# Shaping a minibinder for a bacterial aminomethyltransferase

The target is a bacterial aminomethyltransferase.

Target sequence: MAALLSTPLHAAHVAAGAKMVDFTGWHMPVQYAGILAEHKAVREDVGLFDVSHMGEIDFEGPQALAAVQKLITNDVTKLVDGQALYTAVCLQSGGIVDDCIVYRQAPERVRIVVNASNIAKDEAHFREHAGGMCEIINRSDETALIAVQGPRAIELSAQLSAQHSAKSGGASLADIKSFHFGPGEIAGKPVVAARTGYTGEDGFELFVAADHAHAVWDALIAGGAAPCGLGARDTLRLEAKLCLYGNDIDATTSPLEAGLGWVVKLAAGEFVGSEALAAQKRDGVARQLIGFRVQGKGTPRHDWELVASTDDGAEVIGHVTSGGPAPTVGGSVGIGYVRTGYHKPGTLIAARSKHKLLPVEIVKGPFYRRAT

Starting minibinder: GIDYGEVWIDIKEVAKEYGKDEDLEELIADFAYLAFFEPENREKFKKQLKKIIEYAKSKGKDVSKLIEIYNKYLNN

Structure prediction before any mutation:
Amino acid sequence: MAALLSTPLHAAHVAAGAKMVDFTGWHMPVQYAGILAEHKAVREDVGLFDVSHMGEIDFEGPQALAAVQKLITNDVTKLVDGQALYTAVCLQSGGIVDDCIVYRQAPERVRIVVNASNIAKDEAHFREHAGGMCEIINRSDETALIAVQGPRAIELSAQLSAQHSAKSGGASLADIKSFHFGPGEIAGKPVVAARTGYTGEDGFELFVAADHAHAVWDALIAGGAAPCGLGARDTLRLEAKLCLYGNDIDATTSPLEAGLGWVVKLAAGEFVGSEALAAQKRDGVARQLIGFRVQGKGTPRHDWELVASTDDGAEVIGHVTSGGPAPTVGGSVGIGYVRTGYHKPGTLIAARSKHKLLPVEIVKGPFYRRAT
Amino acid sequence: GIDYGEVWIDIKEVAKEYGKDEDLEELIADFAYLAFFEPENREKFKKQLKKIIEYAKSKGKDVSKLIEIYNKYLNN
Repeated sequence: MAALLSTPLHAAHVAAGAKMVDFTGWHMPVQYAGILAEHKAVREDVGLFDVSHMGEIDFEGPQALAAVQKLITNDVTKLVDGQALYTAVCLQSGGIVDDCIVYRQAPERVRIVVNASNIAKDEAHFREHAGGMCEIINRSDETALIAVQGPRAIELSAQLSAQHSAKSGGASLADIKSFHFGPGEIAGKPVVAARTGYTGEDGFELFVAADHAHAVWDALIAGGAAPCGLGARDTLRLEAKLCLYGNDIDATTSPLEAGLGWVVKLAAGEFVGSEALAAQKRDGVARQLIGFRVQGKGTPRHDWELVASTDDGAEVIGHVTSGGPAPTVGGSVGIGYVRTGYHKPGTLIAARSKHKLLPVEIVKGPFYRRAT
Repeated sequence: GIDYGEVWIDIKEVAKEYGKDEDLEELIADFAYLAFFEPENREKFKKQLKKIIEYAKSKGKDVSKLIEIYNKYLNN
């Protein structure tokens, strides 16, 4: 039996009495006070997530931007220093290797944050297609990543970094724009605060040196952030209709099928998969990822059928990739692929298992939107 | 009160040892539904965990850990 990996915050999770599970080879907290309580804390106040099992891969040298541009579907040349973007990384086939956030610190220093289960695969892919262009450095083991999310997240983080702001000419973490990042200091430790998240709320994702992570975590807890596990992370992202790699997207799906066409910038030039994606854009896709609300009781699950109607023997038109409770908006929701033609919002279809059939309605956009 | 979400997590961790079984996964998902939407009805949780135990036993699985969960949380 292979030993599970641990984040730099593992001891903090165990000491807080978190319920620990095996998540893709990582010993991770699934909950502390409980999934619903943590979900509510993020929606109404502020929650704190250890996401240090994610990977950080740095591109360094004069050709760093060109290397990253070759690897991603989005247009990295439109970024300024201190700005980030969301993107797919694709195979030549157009199938998704991973979905990532790219951070431009300088033209010669660019970071890609990758999903925990994909670190080795993504590093190999990046070296294969761009390894001759610049230095590629996996900094995952030396980097912790802490998500602070909710309506109080920006204020809390800015207050904890107030001494740094005073030393640095008055710039507050609160001044950082959406999808931008900059330096801060929490508990006397340097951080890089990126205004990004996976909850549908405002907040930061904080890059921290691995040996500084515990001090930063404790300061955020002392400031009133609720520790949150993978359970609440999933209910929150699902309400925001955010994809989970390995569930909603994988190497057999393209960004155009998955409703991620907005991150595919064919005019930016050639990238791995650009020919295949250009063809799909011209010709259309046979299936599309949609969100749906369950009509009544029940919760559909990964791999349930999506069928054209509630009739016995109704035609299979697709499958569910994610389903779960939506505690903020009520009831259950899901995400799945349907054959093109069945995807229009308002369409009433059904999710079916061996034993159950649940009427569902296709809806537009996320199930939850924060107040602005 | 009983955190039925925690009971659900314990059931899932035991079920990982049984291997993939869609019928078992659906029975466990029904327990989750109760935990999220009907947390006040202790008798429904008892009934549902008994169904899970009976199903796993019918498939030749060692149900001793599931019985421990039942006794710890639900049998009083």

All structures and effects described here come from computation, not from experiment.

## The two binding helices

Round 1. How does the starting binder, the first reference for comparison, respond to Asp10→Gly in helix 1 and Phe36→Asn in helix 2?

Result: Predicted affinity falls sharply. In the reference, Asp10 forms a salt bridge with target Lys19, and Phe36 rests against the target's nonpolar Ile35, Leu36 and Pro325. The variant cannot be placed reliably on the target. Losing the charge or the aromatic ring could each be costly, as could putting glycine in a helix.

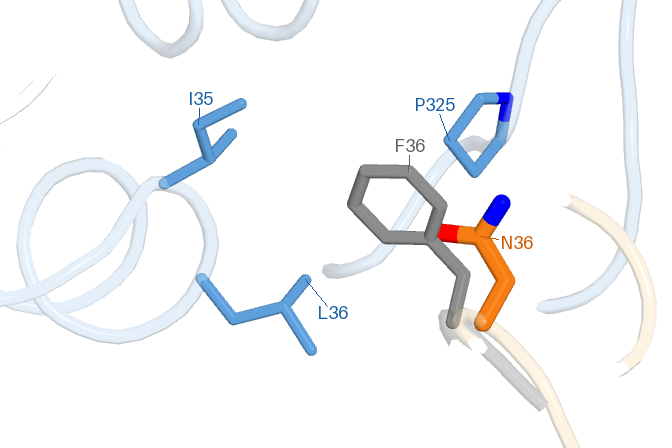
Phe36→Asn, overlaid on the earlier design's pose, with the old side chain gray, the new one orange and target Ile35, Leu36 and Pro325 blue. Only one of the repeated predictions is pictured each time, with dashes for its possible hydrogen bonds; the text goes by what most predictions agree on, which may be fewer bonds.

Round 2. What follows from Gly5→Leu in helix 1 and Glu25→Asp in helix 2?

Result: The pair is predicted to strengthen binding, and this variant becomes the reference. Gly5 only grazes target Gln31, whereas leucine lies against target Leu36. Either acid at position 25 just brushes target Arg301, and binder Glu26 gains a salt bridge to target Lys356. Added nonpolar contact is a plausible cause, though neither replacement is tested alone.

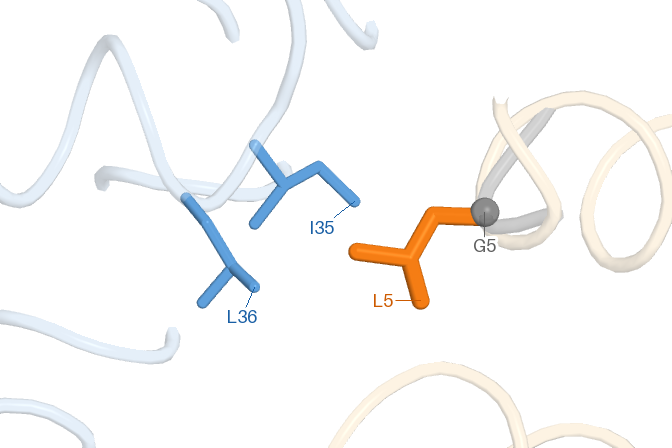
Gly5→Leu with target Ile35 and Leu36.

Round 3. What is the effect of Asp10→Glu in helix 1 with Tyr33→Phe in helix 2?

Result: The variant is predicted to bind far more weakly, so the reference stays. Glu10 keeps the salt bridge to target Lys19, and Phe33, like tyrosine, lies against target Lys297 and Gly298. These contacts do not explain the loss.

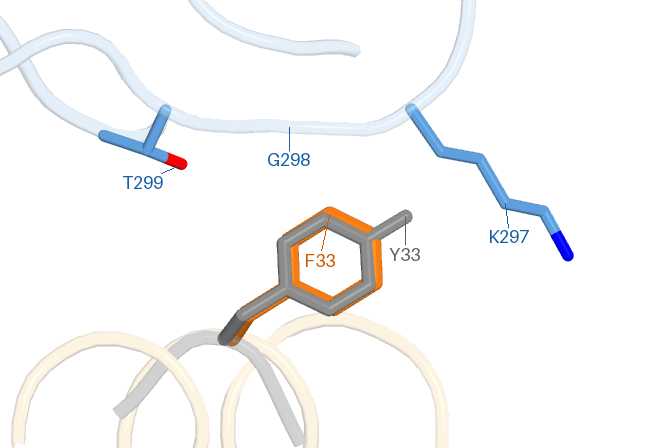
Tyr33→Phe with target Lys297, Gly298 and Thr299.

## Helix 2 and the target's Lys297 to Trp304 stretch

Round 4. How does Glu22→Tyr, early in helix 2, fare?

Result: It is predicted to be very damaging and is dropped. Glu22 has only a glancing contact with target Arg301. Tyrosine leans on target Asp303 and hydrogen-bonds to the backbone of Trp304, but the binder moves. Its Asp23 loses a hydrogen bond to target His355, and its Glu26 loses packing against His355 and Lys356. Accommodating the ring seems to cost more than it adds.

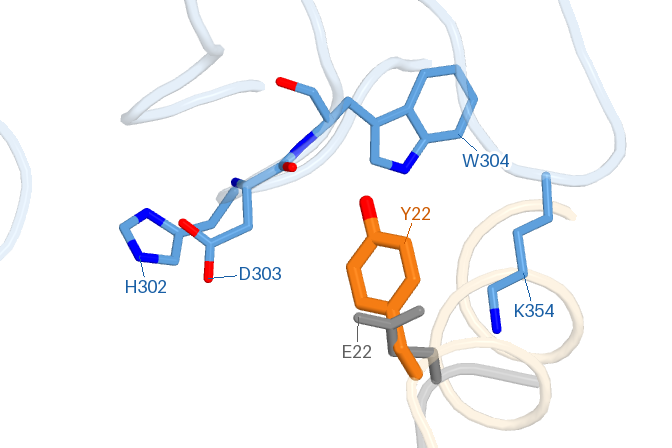
Glu22→Tyr with target His302, Asp303, Trp304 and Lys354.

Round 5. What does Tyr33→Lys do?

Result: Predicted affinity drops steeply, and the reference is kept. The ring's contact with target Lys297 and Gly298 disappears, and lysine finds no lasting partner. The binder repositions, losing Glu26's salt bridge to target Lys356 and Phe37's contact with target Pro325. A positive charge probably sits poorly near Lys297.

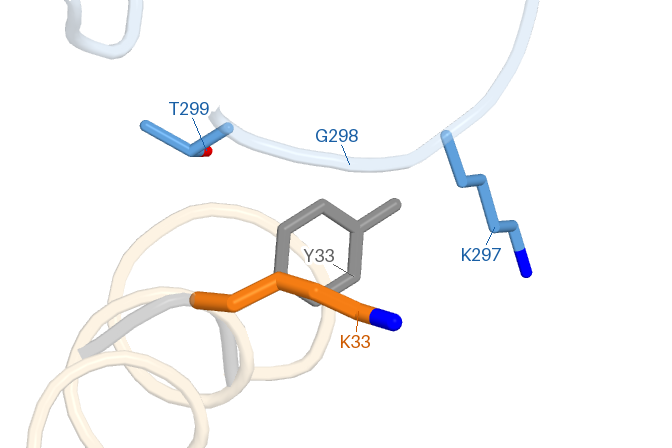
Tyr33→Lys with target Lys297, Gly298 and Thr299.

## Helix 1 and the ends of helix 2

Round 6. What comes of Glu6→Ala in helix 1 and Glu38→Gln in the loop after helix 2?

Result: Both are predicted to be tolerated, with little change, and the reference stays. Salt bridges from Glu6 to target Lys19 and from Glu38 to target Lys297 give way to faint contacts, and binder Glu26 loses its bridge to target Lys356. These pairings may add little, perhaps because water competes for the charges.

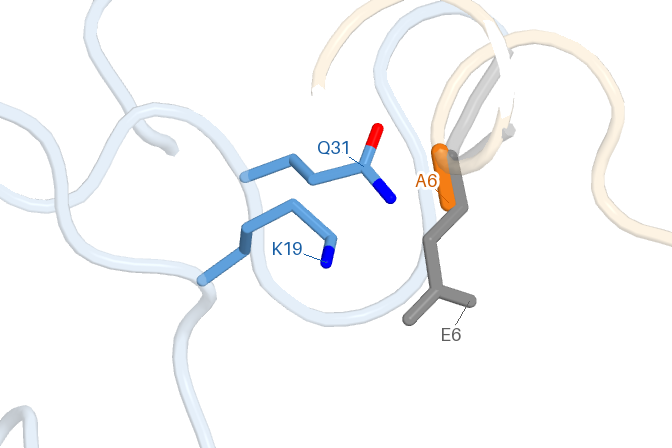
Glu6→Ala with target Lys19 and Gln31.

Round 7. How do Ile9→Phe in helix 1 and Tyr33→Gln in helix 2 affect the design?

Result: Together they are predicted to weaken binding greatly, and neither is kept. Phe9 retains isoleucine's contacts with target Lys19, Val30 and Gln31 and adds Ile35. Gln33 keeps target Gly298 and hydrogen-bonds to the Thr299 backbone, but gives up Lys297. Elsewhere, binder Asp23 gains packing against target Lys354, while binder Glu13, Lys16 and Glu26 lose contacts with target Val21, Asp22 and Lys356, respectively. Either the added bulk or the lost tyrosine could be responsible.

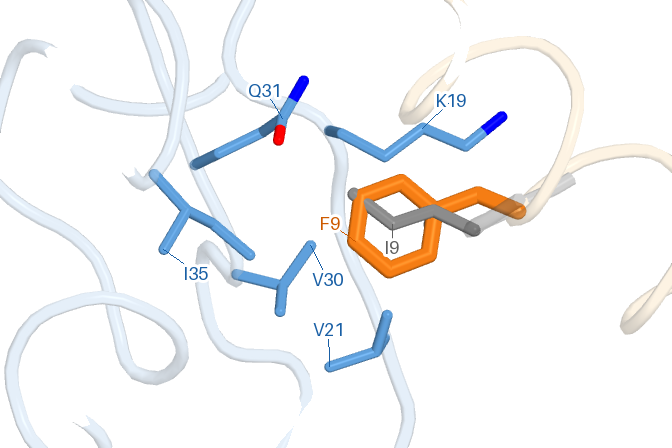
Ile9→Phe with target Lys19, Val21, Val30, Gln31 and Ile35.

Round 8. What happens with Glu22→Ser and Phe37→Ile, at opposite ends of helix 2?

Result: Predicted affinity is about the same, and the reference stands. Serine gives up Glu22's faint contact with target Arg301. Isoleucine has no consistent partner, whereas Phe37 meets target Pro325 and Gly331. Binder Tyr33 gains a hydrogen bond to the backbone of target Gly298, which may offset the loss.

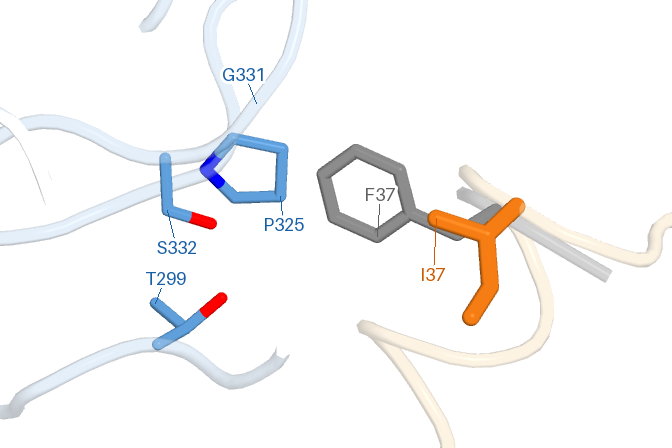
Phe37→Ile with target Thr299, Pro325, Gly331 and Ser332.

## Around target Arg301 and Pro325

Round 9. What does Ala32→Glu in helix 2 do?

Result: The design is predicted to bind more tightly and becomes the reference. Alanine makes no sustained contact, while the longer glutamate forms a salt bridge with target Arg301 and lies against Pro325. Reach and complementary charge probably both help. Binder Phe36 also gains contact with target Pro327, although binder Lys44 comes near the similarly charged target Lys297.

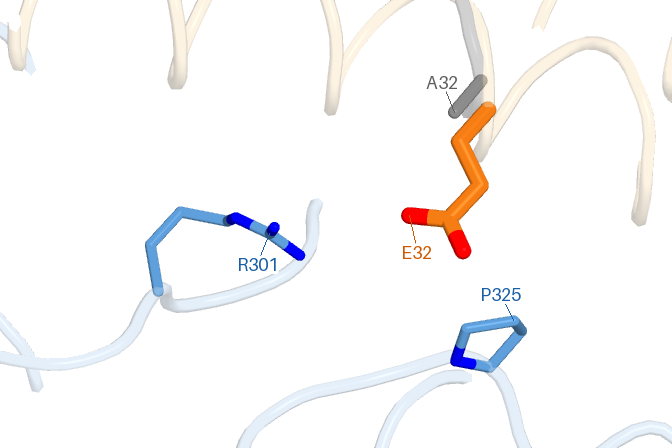
Ala32→Glu with target Arg301 and Pro325.

Round 10. How does Phe37→Tyr, at the end of helix 2, fare?

Result: It is predicted to be advantageous and joins the reference. The ring still meets target Pro325 and Gly331, and now hydrogen-bonds to the backbone of Ala326 and Gly331. The hydroxyl appears to anchor a ring that already fits, outweighing binder Phe36's lost contact with target Ile35.

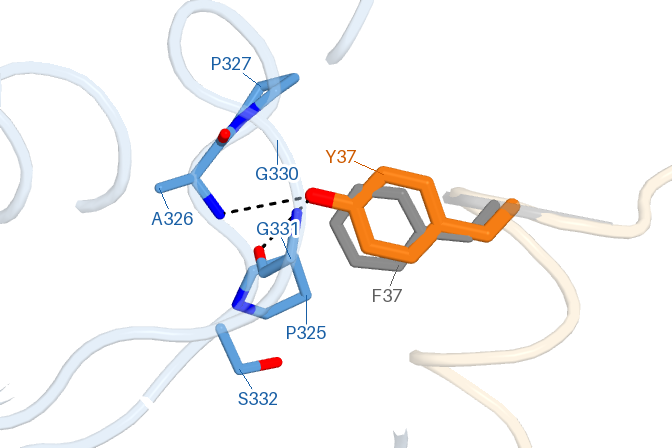
Phe37→Tyr with target Pro325, Ala326, Pro327, Gly330, Gly331 and Ser332.

Round 11. What is the effect of Glu22→Ala with Ala29→Glu, both in helix 2?

Result: Predicted affinity falls a long way, leaving the reference in place. Ala22 has no regular partner but removes a negative charge near target Asp303. Glu29 keeps alanine's contact with target Arg301, adding a salt bridge and a hydrogen bond from its own backbone. These seemingly favorable changes leave the outcome unexplained.

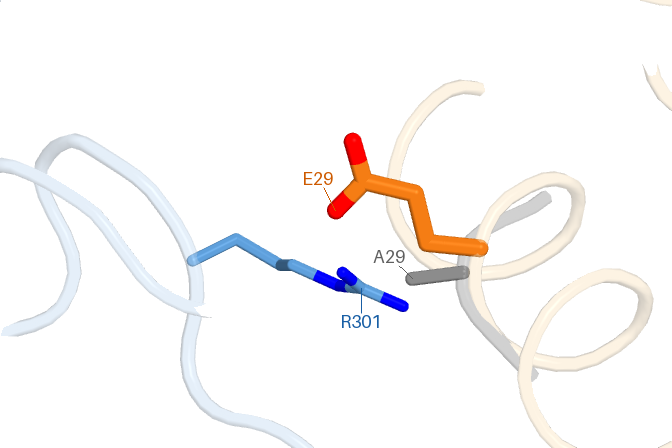
Ala29→Glu with target Arg301.

## The target loops around Gly298 and His355

Round 12. What follows from Tyr33→Glu?

Result: The replacement is predicted to weaken binding and is not kept. Glutamate stays against target Gly298 and hydrogen-bonds to its backbone and to both the backbone and side chain of Thr299, but loses tyrosine's packing against Lys297. Binder Ala29 and Tyr37 gain hydrogen bonds to target Arg301 and Ser332, respectively, and binder Glu22 moves clear of target Asp303. However, binder Trp8 and Ile9 both lose target Ile35. The polar gains apparently cannot repay the lost packing.

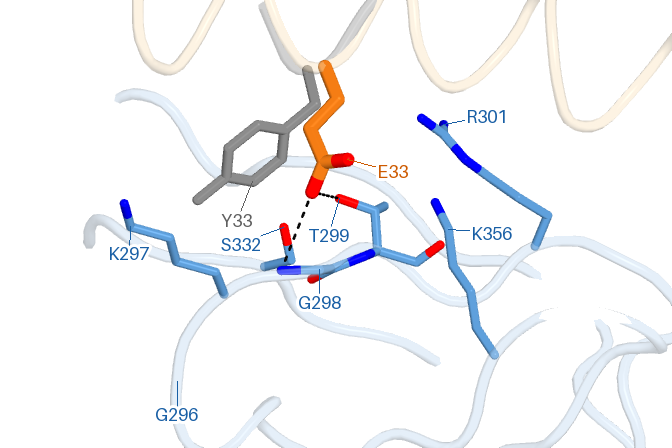
Tyr33→Glu with target Gly296 to Thr299, Arg301, Ser332 and Lys356.

Round 13. How does the design respond to Glu26→Tyr and Tyr37→Leu in helix 2?

Result: It is predicted to bind much more weakly, and the reference holds. Tyr26 still lies against target Trp304, His355 and Lys356 but lacks glutamate's hydrogen bond to Ser353. Leu37 still meets target Pro325 and Gly331 but cannot make tyrosine's bonds to the backbone. Target Ile35 regains binder Phe36 while losing Trp8 and Ile9, and binder Glu22 moves away from target Asp303. The missing hydrogen bonds are a likely cause, though the two replacements cannot be separated.

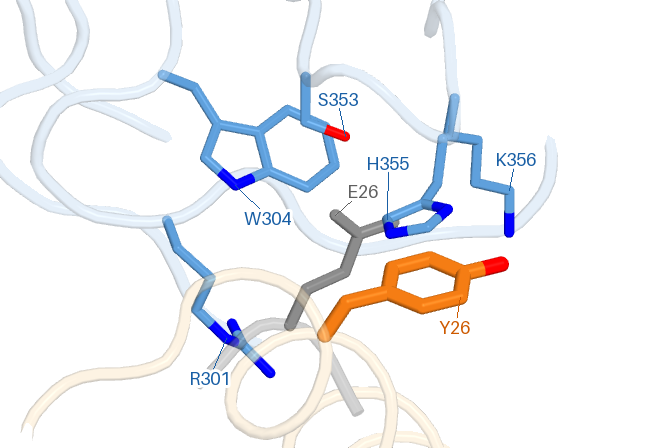
Glu26→Tyr with target Arg301, Trp304, Ser353, His355 and Lys356.

## The whole interface

The best design, from round 10, carries Gly5→Leu, Glu25→Asp, Ala32→Glu and Phe37→Tyr, and is predicted to bind far more tightly than the start.

Final sequence: GIDYLEVWIDIKEVAKEYGKDEDLDELIADFEYLAFYEPENREKFKKQLKKIIEYAKSKGKDVSKLIEIYNKYLNN

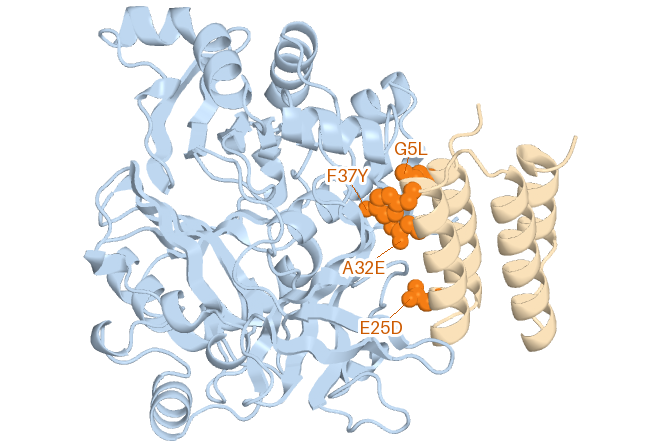
The final complex, with the target pale blue, the binder pale orange and the side chains that differ from the start as orange spheres.

The predictions favor aromatic side chains late in binder helix 2. Tyr37 combines packing against target Pro325 with hydrogen bonds to nearby backbone. Tyr33 covers target Lys297 and Gly298, and every variant replacing it is predicted to bind more weakly. Phe36 meets target Leu36, Pro325 and Pro327, though its contribution is never isolated. On helix 1, the hydrophobic Leu5, Trp8 and Ile9 gather around target Ile35.

Around this core, the models favor selectively placed acids. Binder Asp10 pairs with target Lys19, and binder Asp23, Glu26 and Asp30 engage the target's Ser353 to Lys356 loop. Glutamate is preferred to alanine at binder position 32, although in the final model it rests against target Pro325 while binder Asp25 pairs with target Arg301. The charges at binder positions 6 and 38 appear dispensable.

The predictions argue against tyrosine at binder position 22, lysine or glutamate at 33, and new polar contacts gained at the expense of existing packing.